User: The target is a bacterial acyl-CoA thioesterase, and the site on it poses a mixed problem. Oily side chains sit beside histidines, a positive arginine and negative glutamates, and a strand offers its backbone for pairing. A binder has to cover the grease without stranding the charges. The starting point is a nanobody, and residues are numbered sequentially along each chain.

Target sequence: MNKKAPRPIELKEPIHRLAYRVIYGDTDTGGVVYYGNYLRFFEIGRTEFLRSMLKTSYRDLEDKGLILPASEVYCRYKAPANYDDLLEISTSLEKSSKFSIRFHYLIHRLCDHRLLVRGYTVHAATDRSGHLTSIPKDFQTALADICNS
Starting nanobody: QVQLVESGGGLVQAGGSLRLSCAASRRTFSLSDMAWFRQAPGKEREFVAKIDLRDGSTTYGDSVKGRFTISRDNAEYLVYLQMDSLKPEDTAVYYCAARRLKPRYGFLEVFYYWGQGTQVTVSS

Here is the predicted structure of the unmutated complex.
Amino acid sequence: MNKKAPRPIELKEPIHRLAYRVIYGDTDTGGVVYYGNYLRFFEIGRTEFLRSMLKTSYRDLEDKGLILPASEVYCRYKAPANYDDLLEISTSLEKSSKFSIRFHYLIHRLCDHRLLVRGYTVHAATDRSGHLTSIPKDFQTALADICNS
Amino acid sequence: QVQLVESGGGLVQAGGSLRLSCAASRRTFSLSDMAWFRQAPGKEREFVAKIDLRDGSTTYGDSVKGRFTISRDNAEYLVYLQMDSLKPEDTAVYYCAARRLKPRYGFLEVFYYWGQGTQVTVSS
């Protein structure tokens, strides 16, 4: 039997956590979150990670000419979320390089802490024209510094 | 710095009982709820039990429901986990946790305060 599983998705400190209430617009006819919407929950998580842990935003980075499009997404669904569930979105930085950033995510239901979703996203650094570029050195330093906490 | 201190772990035979205690400060004890989590080697953190310190309501993980009881002593700032009918599968490091939801922008941030953990080993 071949061992082809990727490394486990584990969060590393610092971990940003926020609570998100599932609204009707997140769900299908049966009140279950449509599976594609978990990618938007990941986006909320990494957006607030940047604000909280790195004191910056996607807008600030884009104003300086750094665009971070997603190049990879992985999402593993363990259990459904329902309308009006309060979700805990946990986000951490797994690694960064000169050219990319990888975030890891766990989504739990807050009331019983059941794991609902785990995943990751990888973001390539590009300029405004979409050409691959290096992450600015001051931002590379900031990413490294938060991992030393 | 405010910390949570667990005690009462140890070695116990299957079918036995054990009571864990979590000592908190007055400031920590005023948070919205307190909980127990556990982690066995190589496994993800698992929710065990929660008590809401405002109304006393409790919630249990499916694997421990009916066997474990969370309770509190407000005067001494203690939270307990009574563990009965223990199984080898209950072997783990048990962590006391306290959490708070704080408003931030248009969402709530979740803050946890964690104890150092106490080992529980259940032999067959």

How does the nanobody meet this surface?

Model: Mostly through CDR3, its longest loop. The binder's Leu108 and Val110 pair backbone to backbone with the target's Ala19 and Arg17. Binder Tyr112 lies against the target's Arg17, Glu88 and His113 and hydrogen-bonds to the last two. Binder Phe107 covers the target's Leu18 and Glu48, while binder Arg99 reaches the target's Leu110 and His113. Both the structures and the binding outcomes here are computed from models of the two proteins together, not measured, so whether any design really binds is unknown. The starting nanobody is the current lead until a design is predicted to do better.

User: Take p.Phe107Leu with p.Tyr112Phe. Phe107 touches the target's Leu18 and Glu48; Tyr112 has the contacts you just gave. Is this pair predicted to reduce binding to the target?

Model: Yes, it reduces it, by a plain margin, so the current lead stays. Leu107 keeps Glu48 but loses Leu18, and Phe112 keeps only Arg17. A likely reason is that phenylalanine has no hydroxyl with which to hydrogen-bond to Glu88 and His113, though the swaps came together and their effects can't be separated.

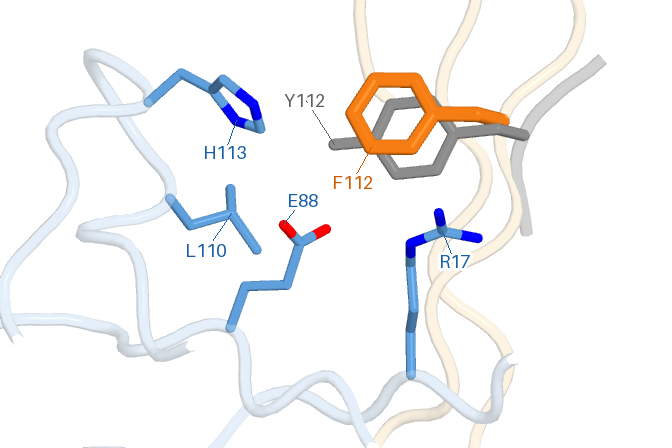
Close-up of p.Tyr112Phe, with the old side chain gray, the new one orange, and the target's Arg17, Glu88, Leu110 and His113 blue. Throughout, dashed lines are the polar contacts of just the one model drawn; only those that persist from model to model count as bonds in the text.

User: Next, p.Tyr105Gln with p.Leu108Ile, both in CDR3. Tyr105 has no steady target contact, and Leu108 pairs through its backbone with the target's Ala19. Is binding lost in the prediction?

Model: Yes, predicted binding declines sharply, and the lead is unchanged. The model finds no reliable placement for this design, so its new contacts can't be read. Nothing in the old contacts explains so large a drop.

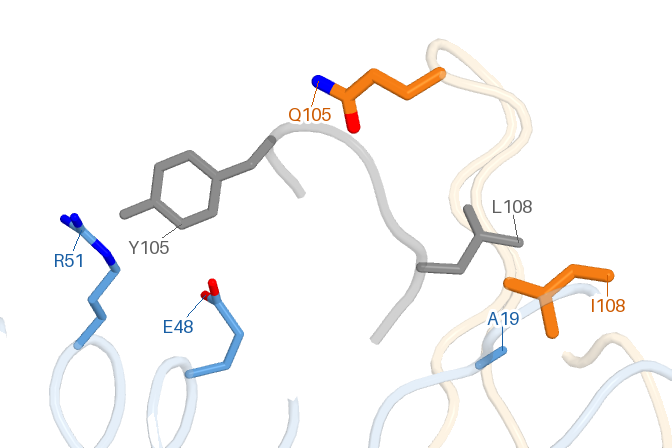
Close-up of p.Leu108Ile and p.Tyr105Gln, laid onto the earlier design's pose, near the target's Ala19, Glu48 and Arg51.

User: Now p.Arg99Ile with p.Leu108Glu. Arg99 hydrogen-bonds to the target's Leu110 backbone and to His113; Leu108 still has its backbone pairing with Ala19. Does this pair sacrifice predicted binding strength?

Model: No, predicted strength improves, by a plain margin, and this design becomes the current lead. Ile99 only grazes the target's His113, while Glu108 keeps the backbone pairing with Ala19. Elsewhere, the binder's Lys50 now hydrogen-bonds to the target's Leu110 backbone, and Thr59 touches Cys111. Those CDR2 contacts may make up for what Arg99 gave, but neither swap can be credited alone.

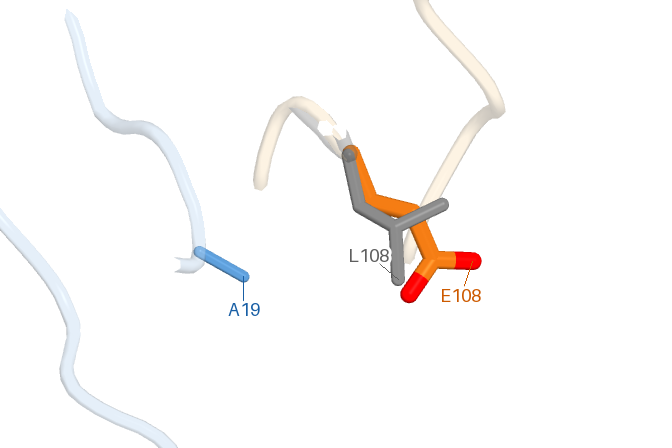
Close-up of p.Leu108Glu beside the target's Ala19.

User: From that lead, take p.Ile99Tyr with p.Leu101Thr. Ile99 grazes His113, and Leu101 lightly touches the target's Ala19, Leu86 and Leu110. Does the model say this raises, lowers or preserves binding?

Model: It lowers predicted binding by a large margin, so both swaps are dropped. Tyr99 makes only slight contact with Leu110, and Thr101 has no steady contact. Lys50 loses its contacts with the target's Leu110 and Cys111, and Thr59 no longer rests on Cys111. Threonine is smaller and more polar than leucine, which may suit this oily pocket less well.

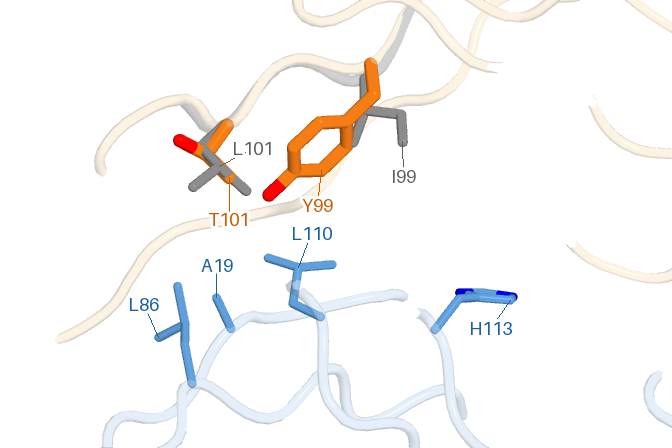
Close-up of p.Leu101Thr and p.Ile99Tyr near the target's Ala19, Leu86, Leu110 and His113.

User: Consider p.Leu101Arg with p.Val110Ala. Leu101 has those light oily contacts. Val110 pairs with the target's Arg17 backbone and covers Arg17, Leu18, Ala19 and Glu88. Is the pair predicted to reduce binding?

Model: Yes, it reduces it greatly, and the current lead stands. No trustworthy pose emerges, so the new contacts are unknown. Alanine offers less surface than valine, which may weaken the cover over the strand, but arginine at 101 could be just as much to blame.

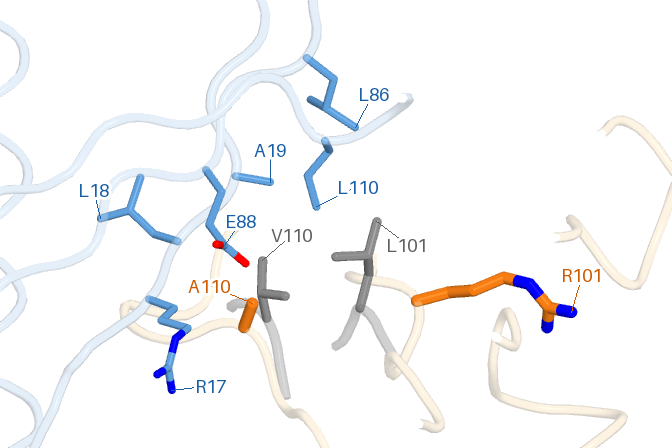
Close-up of p.Val110Ala and p.Leu101Arg, laid onto the earlier design's pose, near the target's Arg17, Leu18, Ala19, Leu86, Glu88 and Leu110.

User: What about p.Ile99Leu with p.Tyr112Lys? Ile99 grazes His113; Tyr112 lies on Arg17, Glu88 and His113, with hydrogen bonds to the last two. Is predicted binding lost?

Model: Yes, it declines by a large margin, and neither swap is kept. The modelled placement is too uncertain to show what Leu99 or Lys112 touches. Lysine lacks an aromatic ring and brings a positive charge close to the target's Arg17, a plausible source of trouble.

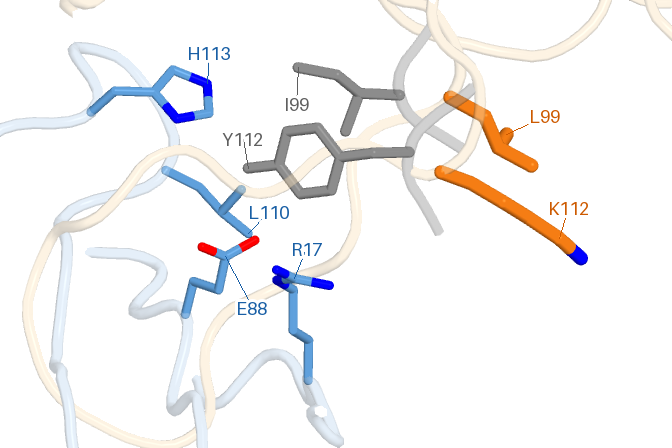
Close-up of p.Tyr112Lys and p.Ile99Leu, laid onto the earlier design's pose, near the target's Arg17, Glu88, Leu110 and His113.

User: Then p.Thr59Met, in CDR2, with p.Tyr112Gly. Thr59 hydrogen-bonds to the backbone of the target's Cys111 and touches Cys111 and Asp112; Tyr112 has its usual three neighbors. Does this sacrifice predicted strength?

Model: Yes, much of it is sacrificed, so the lead remains. The pose can't be relied on for contacts. Glycine has no side chain to replace tyrosine's ring and hydroxyl, which probably matters, though the loss of Thr59 may contribute.

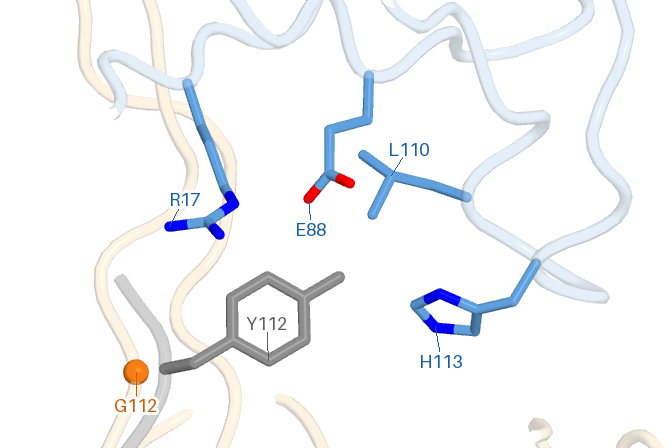
Close-up of p.Tyr112Gly, laid onto the earlier design's pose, near the target's Arg17, Glu88, Leu110 and His113.

User: Next is p.Glu108Asn with p.Val110Phe. Glu108 pairs by backbone with Ala19, and Val110 pairs with Arg17 and covers its four neighbors. Is binding predicted to rise, fall or hold?

Model: It falls, by a large margin, and the lead is untouched. Both backbone pairings survive. Phe110 adds the target's Leu110 to its contacts, and binder Phe107 now touches Tyr20. In exchange, Phe47 loses Asp112, while Lys50 and Thr59 lose Cys111. The bulkier ring may push those other contacts away.

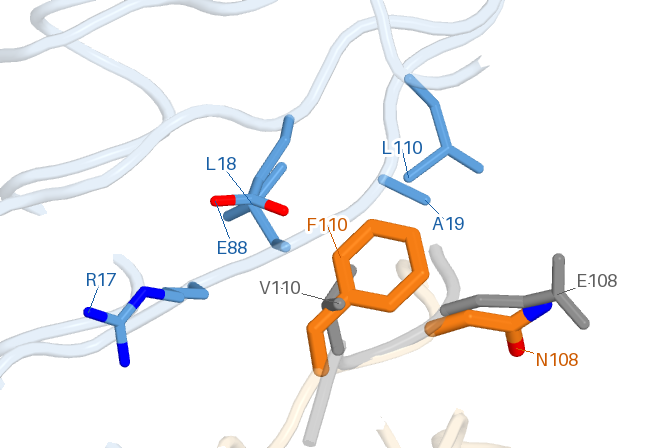
Close-up of p.Val110Phe and p.Glu108Asn near the target's Arg17, Leu18, Ala19, Glu88 and Leu110.

User: Try p.Glu108Gln with p.Tyr112Ile. Glu108 contributes its backbone pairing, and Tyr112 its contacts with Arg17, Glu88 and His113. Is this predicted to reduce binding?

Model: Yes, it reduces it heavily, and the lead is kept. Gln108 preserves the pairing with Ala19, but Ile112 touches only Arg17. Isoleucine has neither a ring nor a polar group, so it can't replace the hydrogen bonds to Glu88 and His113. That is the likelier reason, though Gln108 isn't cleared.

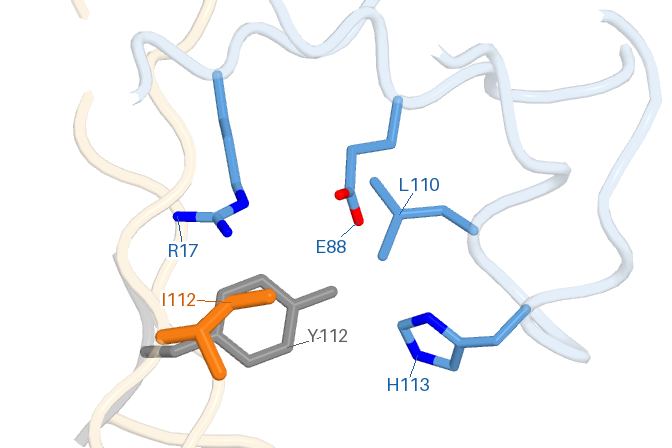
Close-up of p.Tyr112Ile near the target's Arg17, Glu88, Leu110 and His113.

User: How about p.Ile99Val with p.Tyr112Arg? Again Ile99 has only its slight touch on His113, while Tyr112 is heavily engaged. Is binding lost in the model?

Model: Yes, predicted binding drops far below the current lead, which stays. No dependable set of contacts comes out. Arginine is polar and long but not aromatic, and its positive charge would sit near the target's Arg17. That may outweigh any attraction to Glu88.

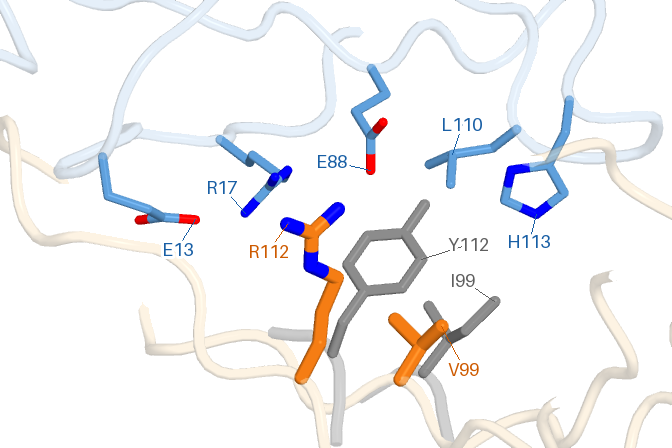
Close-up of p.Tyr112Arg and p.Ile99Val, laid onto the earlier design's pose, near the target's Glu13, Arg17, Glu88, Leu110 and His113.

User: Take p.Phe107Tyr with p.Tyr112Ser. Phe107 touches Leu18 and Glu48, and Tyr112 keeps its three neighbors. Does this design sacrifice predicted strength?

Model: Yes, a large share of it, so the lead doesn't change. The model is too unsure of the pose to assign contacts. Serine retains a hydroxyl but loses the ring, which suggests that a hydroxyl alone isn't enough at 112. Tyr107 may also play a part.

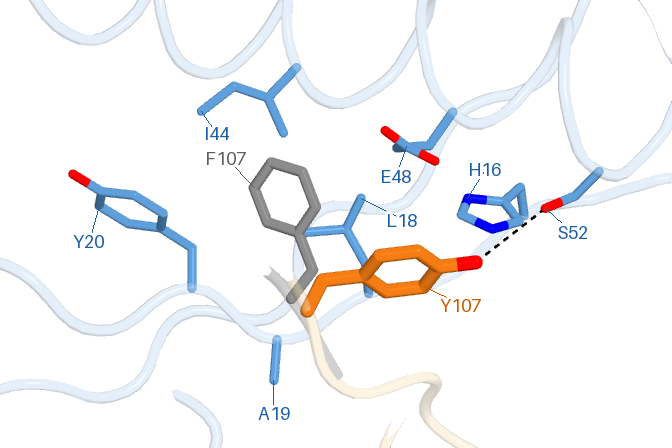
Close-up of p.Phe107Tyr near the target's His16, Leu18, Ala19, Tyr20, Ile44, Glu48 and Ser52.

User: Now p.Leu101Met with p.Tyr112Leu. Leu101 lightly touches Ala19, Leu86 and Leu110; Tyr112 meets Arg17, Glu88 and His113. Does predicted binding go up, go down or stay level?

Model: Down, by a large margin, and the design isn't carried forward. Its contacts can't be read with confidence. Leucine is oily but offers no hydrogen bond to Glu88 or His113, a likely weakness, while the effect of Met101 remains unresolved.

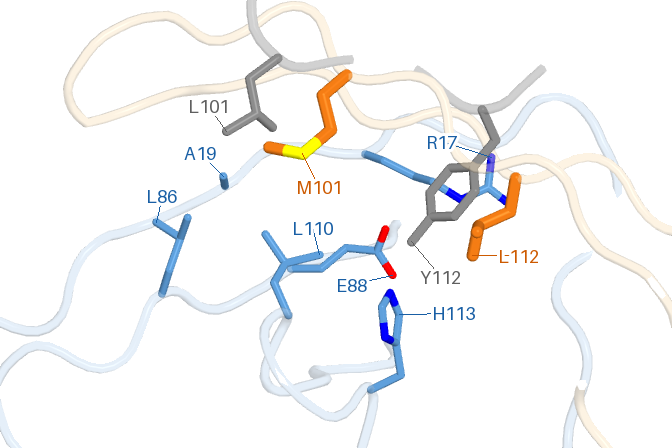
Close-up of p.Tyr112Leu and p.Leu101Met near the target's Arg17, Ala19, Leu86, Glu88, Leu110 and His113.

User: Consider p.Thr59Ile with p.Leu101Phe. Thr59 hydrogen-bonds to Cys111's backbone and touches Cys111 and Asp112; Leu101 has its light oily contacts. Is binding predicted to be reduced?

Model: Yes, plainly, though less severely than in many of the designs so far. The lead stays. Ile59 still touches Cys111 and Asp112, and Phe101 rests on Ala19 and Leu110. But Phe107 loses Leu18, and Val110 loses Glu88. Isoleucine's side chain can't form threonine's hydrogen bond, which may explain part of the decline.

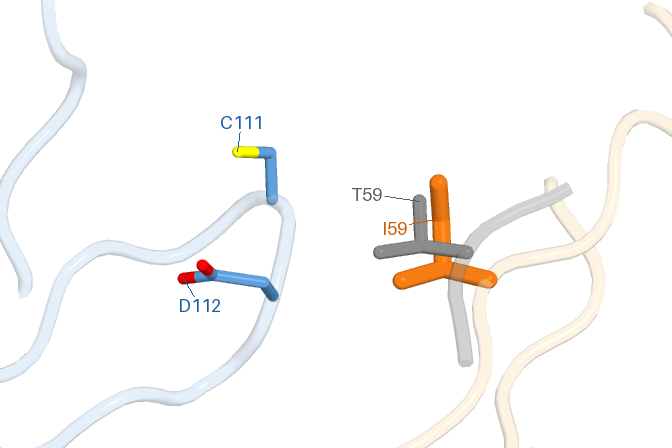
Close-up of p.Thr59Ile near the target's Cys111 and Asp112.

User: Next, p.Leu101Thr with p.Tyr112Leu. Both positions have the same contacts in the lead as before. Is predicted binding lost?

Model: Yes, it declines sharply, and the lead holds its place. Again there is no pose solid enough to interpret. Leu112 has now done badly with two different partners at 101, which fits a need for tyrosine's ring and hydroxyl without proving it.

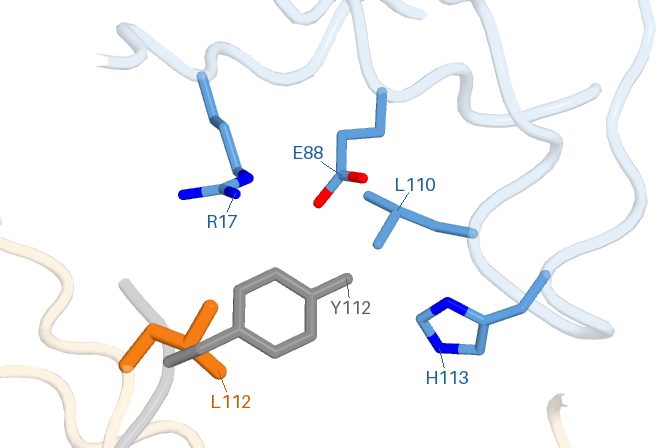
Close-up of p.Tyr112Leu, laid onto the earlier design's pose, near the target's Arg17, Glu88, Leu110 and His113.

User: And p.Ile99Leu with p.Tyr112Asp? Ile99 barely meets His113; Tyr112 engages Arg17, Glu88 and His113. Would this sacrifice strength, according to the prediction?

Model: Yes, heavily, so both swaps are set aside. Where the new side chains settle is unclear. Aspartate is small and negative, and it would probably be repelled by the target's Glu88, even with Arg17 nearby.

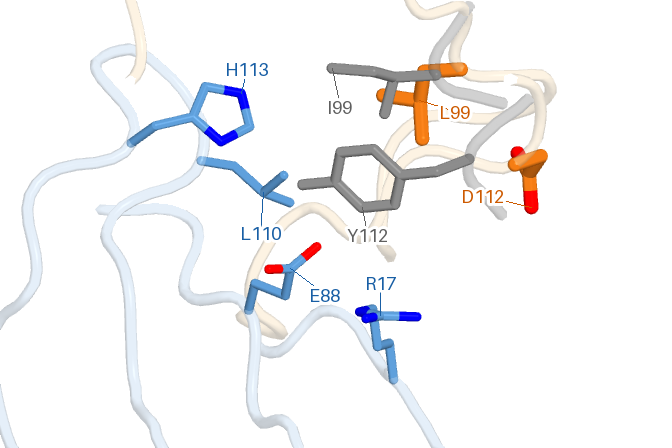
Close-up of p.Tyr112Asp and p.Ile99Leu, laid onto the earlier design's pose, near the target's Arg17, Glu88, Leu110 and His113.

User: Take p.Thr59Leu with p.Val110Tyr. Thr59 serves Cys111 and Asp112, and Val110 pairs with Arg17 and covers the strand and Glu88. Does this raise, lower or preserve predicted binding?

Model: It lowers it by a large margin, leaving the lead in place. The new contacts are beyond what the model can reliably show. Tyrosine is much larger than valine and may not fit the same space, but Leu59 also gives up threonine's hydrogen-bonding group.

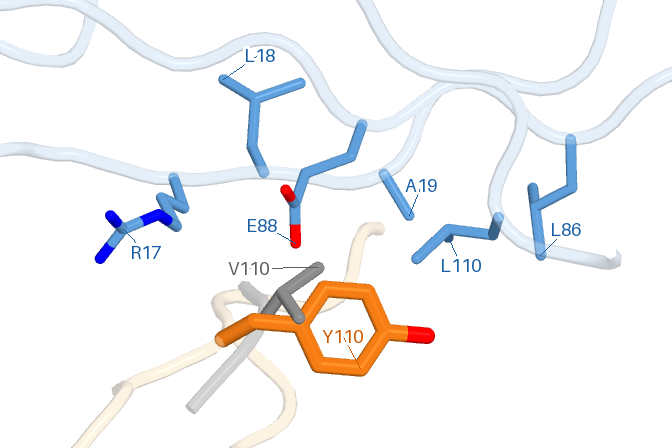
Close-up of p.Val110Tyr near the target's Arg17, Leu18, Ala19, Leu86, Glu88 and Leu110.

User: Now p.Phe107Val with p.Phe111Leu. Phe107 covers Leu18 and Glu48; Phe111 has no steady target contact. Is the pair predicted to reduce binding?

Model: No, it increases it, by a plain margin, and this design becomes the current lead. Val107 keeps Glu48 but gives up Leu18, and Leu111 still touches nothing steadily. These contacts don't explain the gain, and the two swaps can't be told apart.

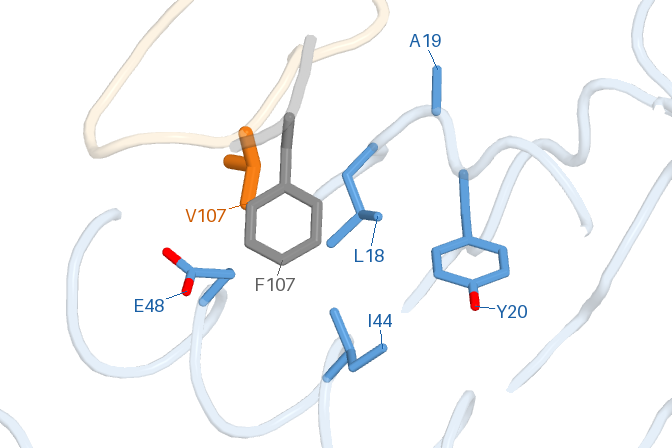
Close-up of p.Phe107Val near the target's Leu18, Ala19, Tyr20, Ile44 and Glu48.

User: From this lead, take p.Thr28Leu with p.Phe29Ser, in CDR1. Neither residue has a steady target contact. Is predicted binding lost?

Model: Yes, it declines plainly, so neither swap is kept. Leu28 and Ser29 also stay clear of the target, yet binder Glu109 loses its hydrogen bond to His16. The effect is presumably indirect, and the contacts don't show how it arises.

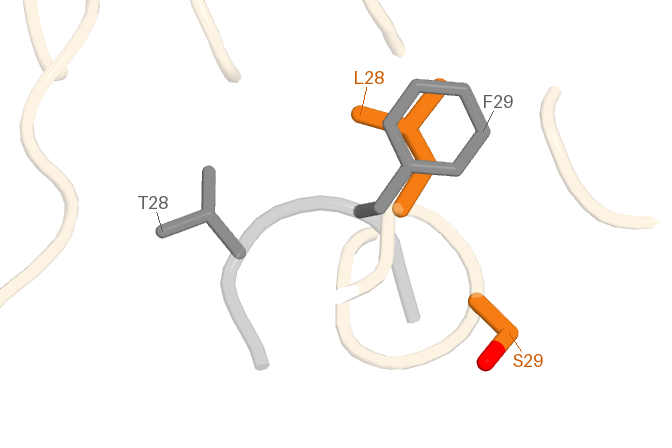
Close-up of p.Thr28Leu and p.Phe29Ser, with the old binder laid onto the new pose and no target residue close enough to be drawn.

User: Which design comes out best overall?

Model: The one carrying p.Arg99Ile, p.Leu108Glu, p.Phe107Val and p.Phe111Leu. Its predicted binding is far better than the starting nanobody's, with moderate confidence in the modelled interface.

Best design: QVQLVESGGGLVQAGGSLRLSCAASRRTFSLSDMAWFRQAPGKEREFVAKIDLRDGSTTYGDSVKGRFTISRDNAEYLVYLQMDSLKPEDTAVYYCAAIRLKPRYGVEEVLYYWGQGTQVTVSS

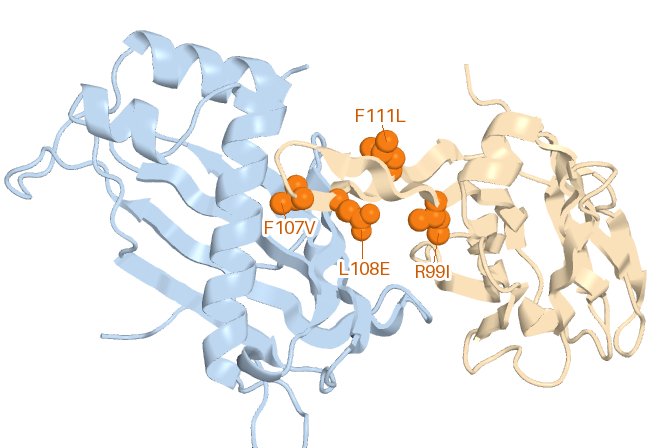
The whole final complex, with the target pale blue, the binder pale orange, and the side chains that differ from the start shown as orange spheres.

User: So what does this target want from a binder?

Model: Above all, the predictions favor tyrosine at 112, where a ring and a hydroxyl together serve Arg17, Glu88 and His113. Every replacement tried there fared worse, whether oily, charged, small or merely missing the hydroxyl, though always alongside another swap.

At 110, they favor valine: a mid-sized oily side chain over the strand, with its backbone paired to Arg17. Alanine, phenylalanine and tyrosine all came in losing pairs. At 59, threonine is favored for its hydrogen bond to Cys111's backbone; methionine, isoleucine and leucine each appeared in weaker designs. Lys50 supports the same loop by hydrogen-bonding to Leu110's backbone.

Position 108 pairs with Ala19 through its backbone, so several side chains keep that contact. Glutamate is in the best design, but its own contribution isn't isolated. The same caution applies to isoleucine at 99 and valine at 107. Leucine at 101 is best left alone, since no replacement tried there came in a better design.

Avoid trading away Tyr112, crowding position 110, or assuming that residues far from the target are free to change: the CDR1 pair touched nothing, and predicted binding still fell. One loose end is binder Arg104, which sits near the target's Lys55 with the same charge. No swap there was tried, so whether relieving it would help remains open.